A nanobody against an uncharacterized endonuclease from Escherichia coli O157:H7

The starting design was a nanobody that set all three CDRs against the helices and adjoining loops of an uncharacterized E. coli O157:H7 endonuclease.

Target sequence: DIHGRVVRVLDGDTIEVMDSRKAVRIRLVNIDAPEKKQDYGRWSTDMMKSLVAGKTVTVTYFQRDRYGRMLGQVYAPDGMNVNQFMVRAGAAWVYEQYNTDPVLPVLQNEARQQKRGLWSDADPVPPWIWRHRK

Starting nanobody: QVQLVESGGGLVQAGGSLRLSCAASGFTSDPSLMGWYRQAPGKQRELVAAIWSFGVTRYGDSVKGRFTISRGNAKNTVYLQMNSLSVEDTAVYYCARKIFPGSRSGSRGIKEYWGQGTQVTVSS

Computed backbone of the complex, before any changes:
């Protein structure tokens, strides 16, 4: 496990955590946040900042993804599962094809039904679709 | 303007209980976090307890298990039940509300509101 201070929040699903003397970029596993220029992207980033910026977090991590990024589950100082919270708040999508957490689809459905965050949009575009619209 | 009105503070003996309430004017459908922070003399303001509009709660380490935050009905009221109080809980308790407005434009807009504070004093 990594136990370290968050030194940077890049977006709603990517943070940098100080591990000993080296900043490690952590991608939150199983979720996909709206891109920076996508609707709700800045909002998702702000949500992540409110949860973890400048705080010491615990990262339980898995293997690297196909892009070499470190994938992990992030826990706030009080033990809150940040990956799950982002989905529950409507701040990120579940990446269902590779999802390993059965709670996440339930939380996504709850967020969608309650029109939270990004789900207040009648026809929200998944980030993986949005990335290919160019 | 959003107003936050705290009540329920006062003097209590160690081991006793108090219940604080905070009522917020104004409704929002945006995700929001509402709760209590405290500041004792010479110390930094710290989280006591907060609850998200969708029910998830958060607690400071020093109060976990002793304090309970809850929401009232649809009028944006939160309550803090404080049990097993000790002299270390003496502080000014501030109600705070953070609103995370959803925006298609991508503009940032965390809105943060604070009450005037209510004194809680625990005597031995």
């Amino acid at each position: 496990d990594i136990h370290g201070r968050v030194v940077r929040v890049l977006d709603g699903d990517t943070i940098e955590v100080m591990d000993s003397r080296k900043a490690v970029r952590i991608r939150l596993v199983n979720i996909d946040a709206p891109e920076k220029k996508q609707d709700y992207g800045r909002w998702s980033t702000d949500m992540m900042k409110s949860l973890v910026a400048g705080k010491t977090v615990t990262v339980t991590y898995f293997q690297r993804d196909r892009y070499g990024r470190m994938l992990g589950q992030v826990y706030a100082p009080d033990g809150m599962n940040v990956n799950q919270f982002m989905v529950r708040a409507g701040a990120a999508w579940v990446y269902e094809q590779y999802n390993t957490d059965p709670v996440l689809p339930v939380l996504q459905n709850e967020a969608r039904q309650q029109k939270r965050g990004l789900w207040s949009d009648a026809d929200p575009v998944p980030p993986w679709i949005w990335r290919h619209r160019k | 303007q959003v107003q936050l009105v705290e009540s329920g503070g006062g003097l209590v003996q160690a081991g006793g209980s108090l219940r604080l309430s905070c009522a917020a004017s104004g409704f929002t459908s945006d995700p929001s976090l509402m709760g209590w922070y405290r500041q004792a003399p010479g110390k930094q303001r710290e989280l006591v307890a907060a609850i998200w509009s969708f029910g998830v709660t958060r607690y400071g380490d020093s109060v976990k298990g002793r304090f309970t935050i809850s929401r009232g009905n649809a009028k944006n009221t939160v309550y803090l039940q404080m049990n097993s109080l000790s002299v270390e809980d003496t502080a000014v308790y501030y109600c705070a509300r953070k609103i995370f407005p959803g925006s298609r434009s991508g503009s940032r807009g965390i809105k943060e509101y604070w009450g005037q504070g209510t004194q809680v004093t625990v005597s031995s």

Residues are numbered sequentially along each chain, not by an antibody scheme. In CDR1, Pro31 rested on the target's Trp43. In CDR2, Trp52 lay against target Met47 and Phe85, Phe54 sat among target Phe85, Arg88, Ala89 and Arg116, and Val56 leaned on the same Phe85 and Arg88. Binder Arg58 formed a salt bridge with target Asp78, close to the like charge of target Lys55. From CDR3, Phe100 covered target Trp43, Met47 and Ser50 and made a backbone hydrogen bond to that tryptophan, Arg104 met target Asp39 and paired with Asp121, and Ile110 touched target Asp46. These structures and all the binding effects below, however reasonable, were computed and not measured.

The first step, S103R in CDR3, was predicted to be strongly beneficial. The serine had only grazed target Tyr40. The arginine packed against it, shared a main-chain hydrogen bond with it and formed a salt bridge with target Asp121, plausibly tying CDR3 to two target loops at once. Elsewhere, binder Asp30 gained a salt bridge with target Arg116, while binder Val56 lost its packing. This variant became the parent sequence, the best so far and the basis for further mutations.

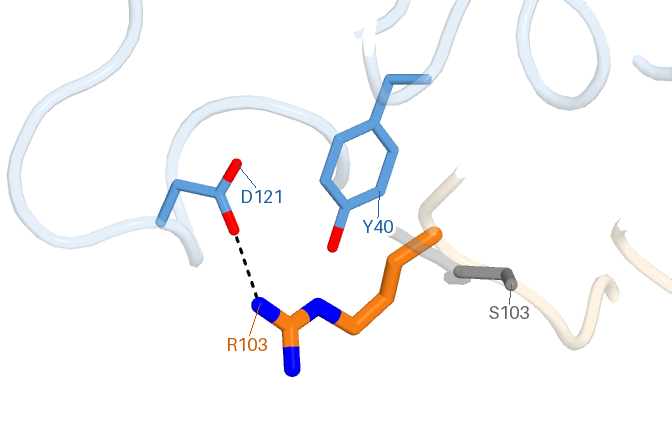
S103R near target Tyr40 and Asp121, with the old side chain in gray, the new one in orange and target residues in blue. These views use one predicted model apiece and draw its polar contacts as dashes; the text counts only contacts that most of the models share.

Next came V56T in CDR2, predicted to be strongly deleterious. Where valine had brushed target Met80 and Arg88, the similarly sized but polar threonine packed on the former and hydrogen-bonded to the latter. CDR3 gained contacts too, but binder Asp30 let go of target Arg116, and binder Phe100 stopped packing on target Trp43. The new hydrogen bond apparently did not pay for the wider rearrangement, and the parent was kept.

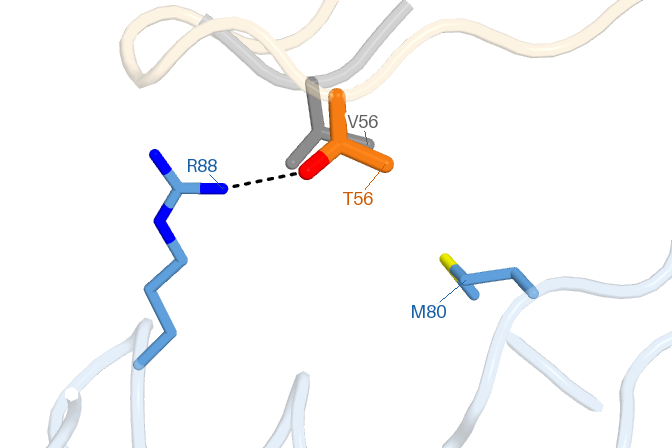
V56T with target Met80 and Arg88.

Combining W52F in CDR2 with a reversion in CDR3, W52F/R103S, was also predicted to be highly deleterious. No reliable binding pose emerged. The pair shrank the ring that had covered target Met47 and Phe85 and removed the arginine that had reached target Tyr40 and Asp121, so this step alone could not apportion the blame.

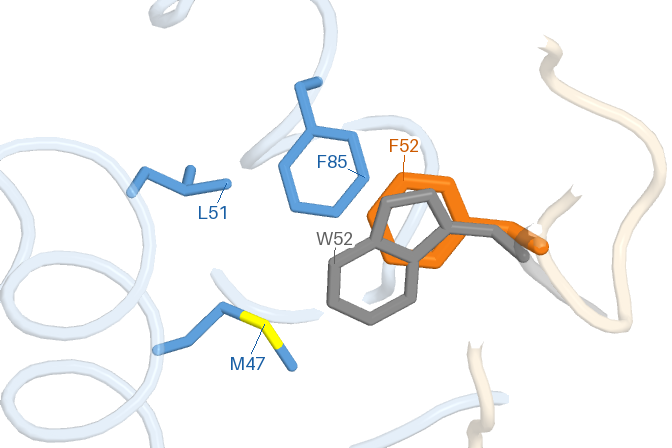
W52F with target Met47, Leu51 and Phe85.

G102A in CDR3 was predicted to be neutral. The added methyl group turned glancing contact with target Tyr40 and Trp43 into packing and also reached target Gly117. Binder Val56 regained its packing, but binder Asp30 lost its salt bridge and Phe100 its packing on target Trp43. Gains and losses seem to have cancelled, and glycine stayed.

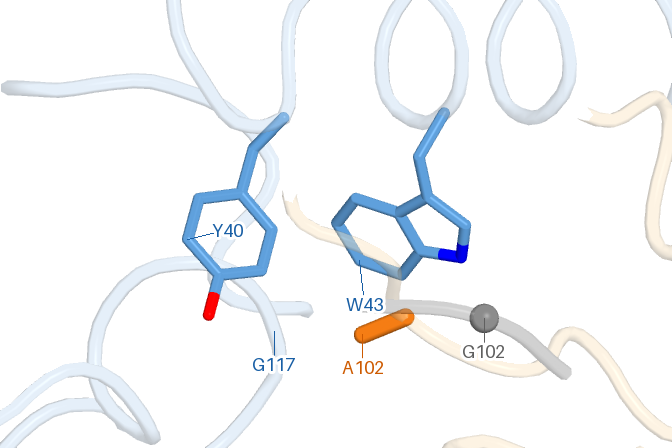
G102A with target Tyr40, Trp43 and Gly117, the old binder superimposed on the new pose.

When W52F was made alone, it was predicted to be severely deleterious. Even with binder Arg103 present, the nanobody could not be placed with confidence. Phenylalanine is aromatic too, so the likely reading is that target Met47 and Phe85 need the broader surface of an indole. Tryptophan was retained.

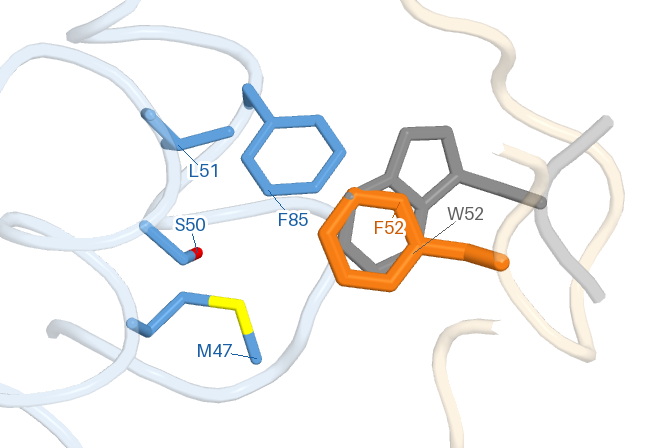
W52F with target Met47, Ser50, Leu51 and Phe85.

S32N/Y59R, spanning CDR1 and CDR2, was predicted to be deleterious. Binder position 32 had no lasting target contact before or after, and the new Arg59 came just within reach of target Asp78, without a salt bridge. Binder Val56 packed more extensively, but the Asp30 bridge to target Arg116 went, as did the packing of binder Arg103 on target Tyr40. Neither mutation was kept.

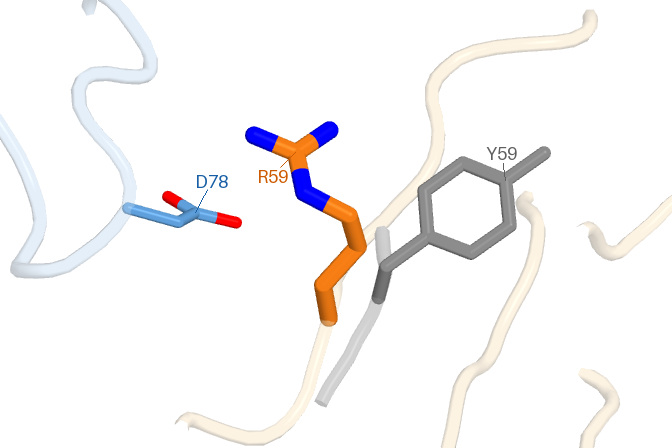
Y59R with target Asp78.

The following step, R103G/I110V in CDR3, was predicted to be beneficial. Glycine gave up the arginine's packing on target Tyr40 and its salt bridge with target Asp121, yet preserved the main-chain hydrogen bond to Tyr40. Valine made lighter contact with target Asp46 than isoleucine had. These thinner contacts do not explain the gain, and neither mutation can be credited alone, though glycine may have let the loop hold its backbone bond with less strain. Both entered the parent sequence.

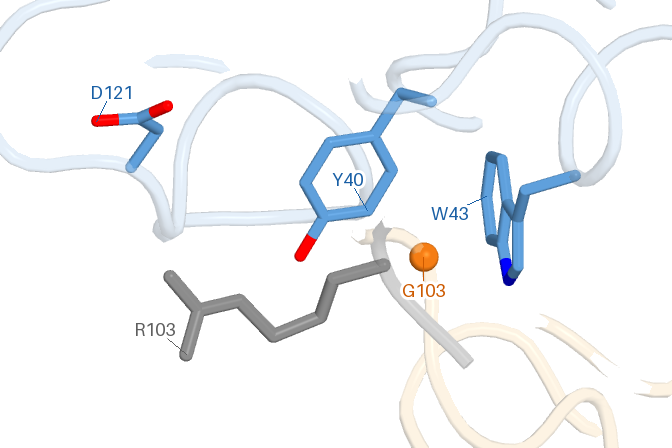
R103G with target Tyr40, Trp43 and Asp121.

On this new parent, G102A was predicted to be strongly deleterious. Alanine again packed on target Tyr40 and Trp43, which glycine had only skimmed, and CDR2 gained contacts with target Phe85 and Arg88. In CDR1, however, Asp30 parted from target Arg116 and Pro31 from target Met47. The mutation was dropped. Its earlier neutrality suggests that the cost of a methyl here depended on the rest of the loop.

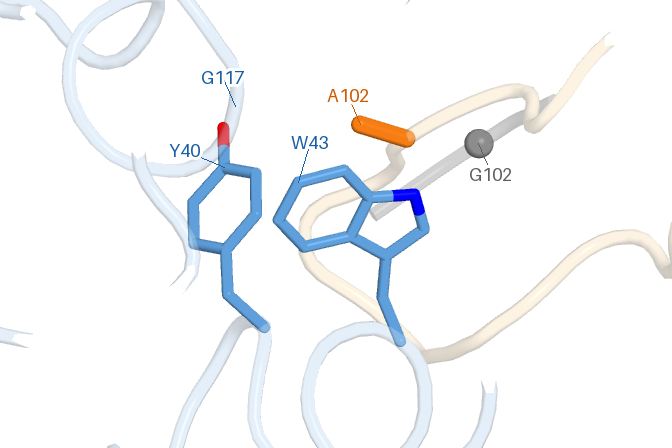
G102A with target Tyr40, Trp43 and Gly117.

F54E in CDR2 was predicted to be highly deleterious, leaving no dependable pose. The phenyl ring had nestled among target Phe85, Arg88, Ala89 and Arg116. Two arginines might seem to invite a carboxylate, but arginine also offers a long aliphatic stem and a flat face for packing. The site probably suited a ring far better than a charge that would have to shed its water.

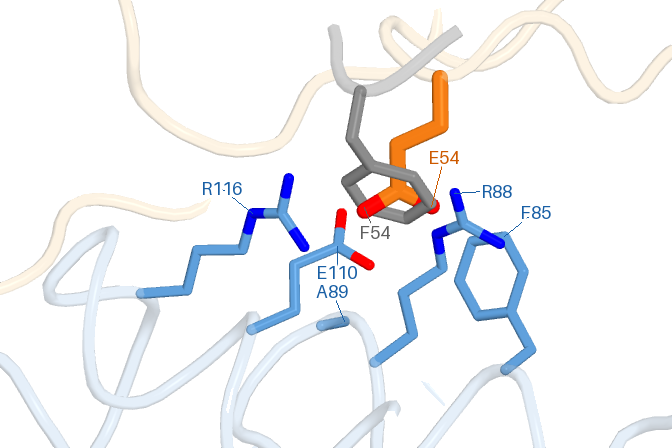
F54E with target Phe85, Arg88, Ala89, Glu110 and Arg116.

The prediction for G109P/K111Y in CDR3 was likewise strongly deleterious, and the complex could not be modelled confidently. Binder Gly109 had hardly touched target Asp46 and binder Lys111 had no stable partner, so lost contacts explain little. Proline may have forbidden a backbone conformation the loop needed, although the tyrosine's part was not tested separately.

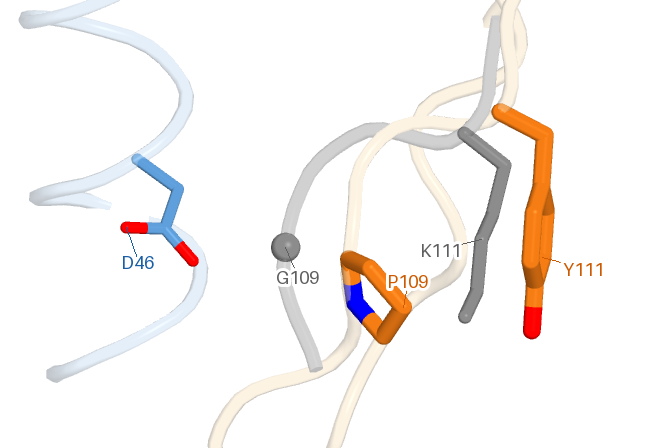
G109P/K111Y with target Asp46.

R58H in CDR2 was predicted to be neutral. Histidine exchanged the salt bridge with target Asp78 for a hydrogen bond, packed on target Met80 and removed the like-charge approach to target Lys55. Relief of that repulsion and the added packing may have made up for the lost ion pair. The parent kept its arginine.

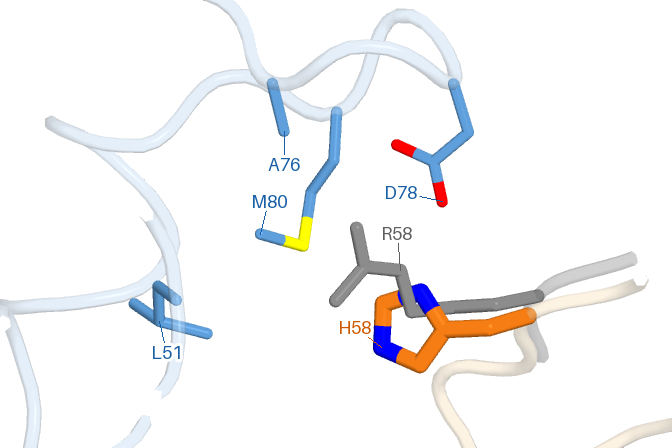
R58H with target Leu51, Ala76, Asp78 and Met80.

Together, P31I/V56T were predicted to be deleterious and were not carried forward. In CDR1, proline had by now been touching target Trp43, Met47 and Ala89, whereas isoleucine held Trp43 and traded the others for target Arg116. The CDR2 threonine packed on target Phe85 and hydrogen-bonded to Arg88, which valine had scarcely reached, and binder Asp30 lost its salt bridge. Either mutation could have contributed, but threonine at 56 had now appeared in two setbacks.

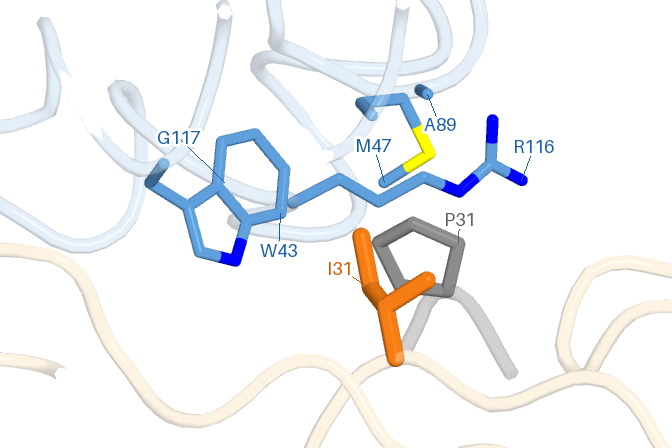
P31I with target Trp43, Met47, Ala89, Arg116 and Gly117.

R58K in CDR2 was predicted to be strongly deleterious. Lysine kept a positive charge near target Lys55 but lost the salt bridge to target Asp78, and CDR1 contacts with target Arg116 and Met47 fell away. Set beside histidine, this suggests that engaging Asp78 mattered more than conserving the charge. The parent was unchanged.

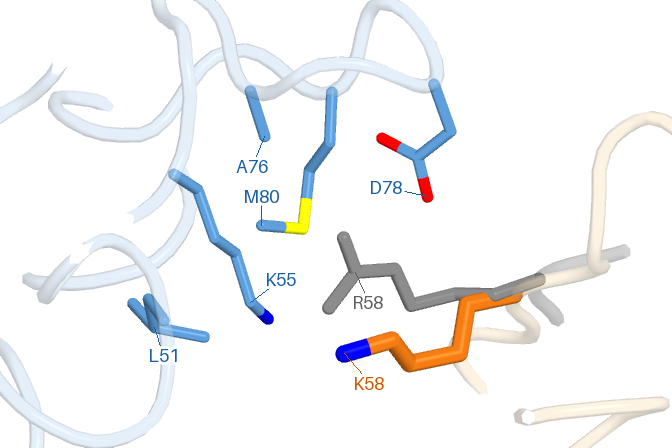
R58K with target Leu51, Lys55, Ala76, Asp78 and Met80.

For Y59R/G102A, the predicted effect was neutral. Binder Arg59 made a backbone hydrogen bond to target Asp78, where tyrosine had made no steady contact, and Ala102 settled against target Tyr40, Trp43 and Gly117. CDR1 again lost contacts with target Arg116 and Met47. Since G102A alone had been very costly on this parent, Y59R appears to have compensated, but the pair offered no net gain and was left behind.

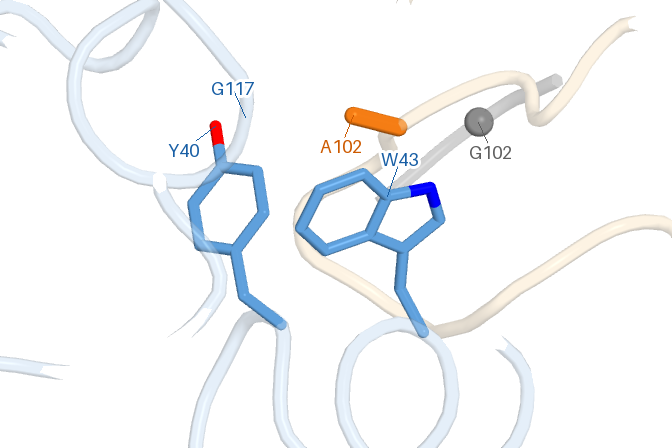
G102A with target Tyr40, Trp43 and Gly117.

P101M in CDR3 was predicted to be slightly beneficial. Methionine, like proline, made only marginal contact with target Trp43, and the visible gain lay elsewhere, between binder Pro31 and target Arg116. The small effect was perhaps indirect, through a less constrained loop. The mutation joined the parent sequence.

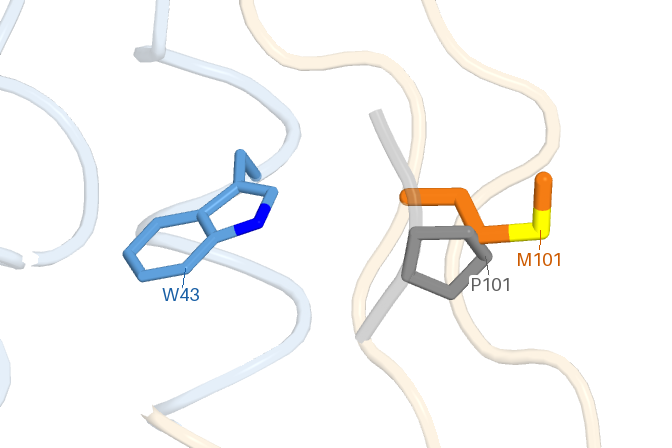
P101M with target Trp43.

F54S/R58W in CDR2 was predicted to be severely deleterious, with no trustworthy pose. Serine removed the ring lying among target Phe85, Arg88, Ala89 and Arg116, while tryptophan put neutral bulk in place of the salt bridge to target Asp78. Loss of the ring would fit the F54E result, though the two mutations were not separated.

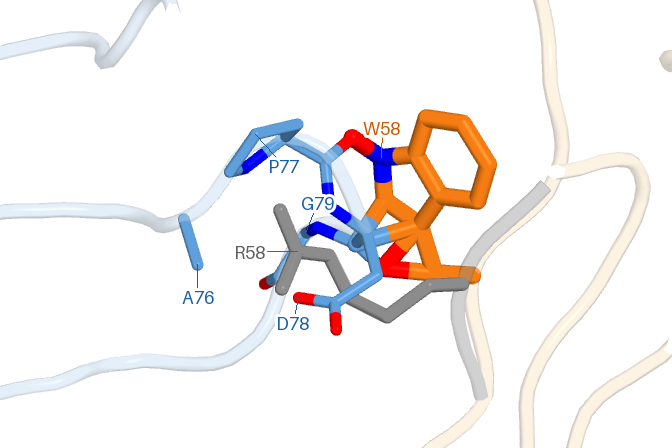
R58W with target Ala76, Pro77, Asp78 and Gly79, the old binder superimposed on the new pose.

The best design overall was therefore the starting nanobody with P101M/S103G/I110V. It had a confidently modelled interface and was predicted to be a far better binder than the start.

Final nanobody: QVQLVESGGGLVQAGGSLRLSCAASGFTSDPSLMGWYRQAPGKQRELVAAIWSFGVTRYGDSVKGRFTISRGNAKNTVYLQMNSLSVEDTAVYYCARKIFMGGRSGSRGVKEYWGQGTQVTVSS

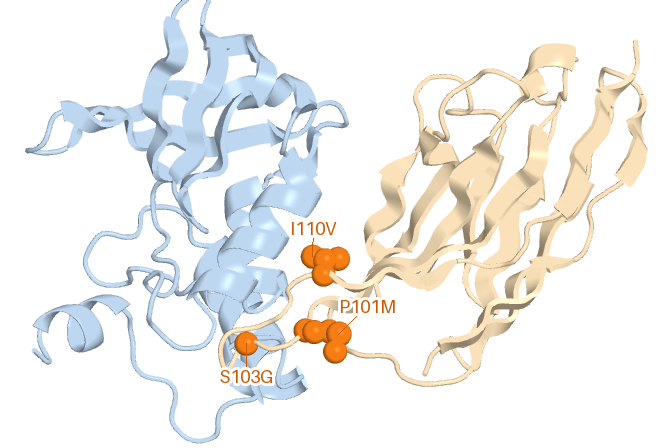
The final complex, with the target in pale blue, the binder in pale orange and the side chains that differ from the start as orange spheres.

For this target, the predictions favored a nonpolar, largely aromatic core laid across the helices. Binder Trp52 covered target Met47 and Phe85, binder Phe54 filled the site between target Phe85, Arg88, Ala89 and Arg116, and binder Pro31 and Phe100 flanked target Trp43 and Met47. Around that core sat complementary charges, with binder Asp30, Arg58 and Arg104 pairing with target Arg116, Asp78 and Asp121 respectively, and histidine serving about as well at 58. The roles of binder Asp30, Phe100 and Arg104 rest on contacts alone, since none was mutated. In CDR3, the favored designs had a main-chain hydrogen bond from position 103 to target Tyr40, made by arginine or, alongside Val110, by glycine.

The predictions argued against a smaller ring at binder position 52, a polar replacement at 54, threonine at 56, lysine at 58 and the G109P/K111Y pair, and alanine at 102 was at best neutral. Mutations that added local contacts while loosening CDR1's hold on the target brought no predicted improvement, so each new contact is best weighed against what the rest of the interface gives up.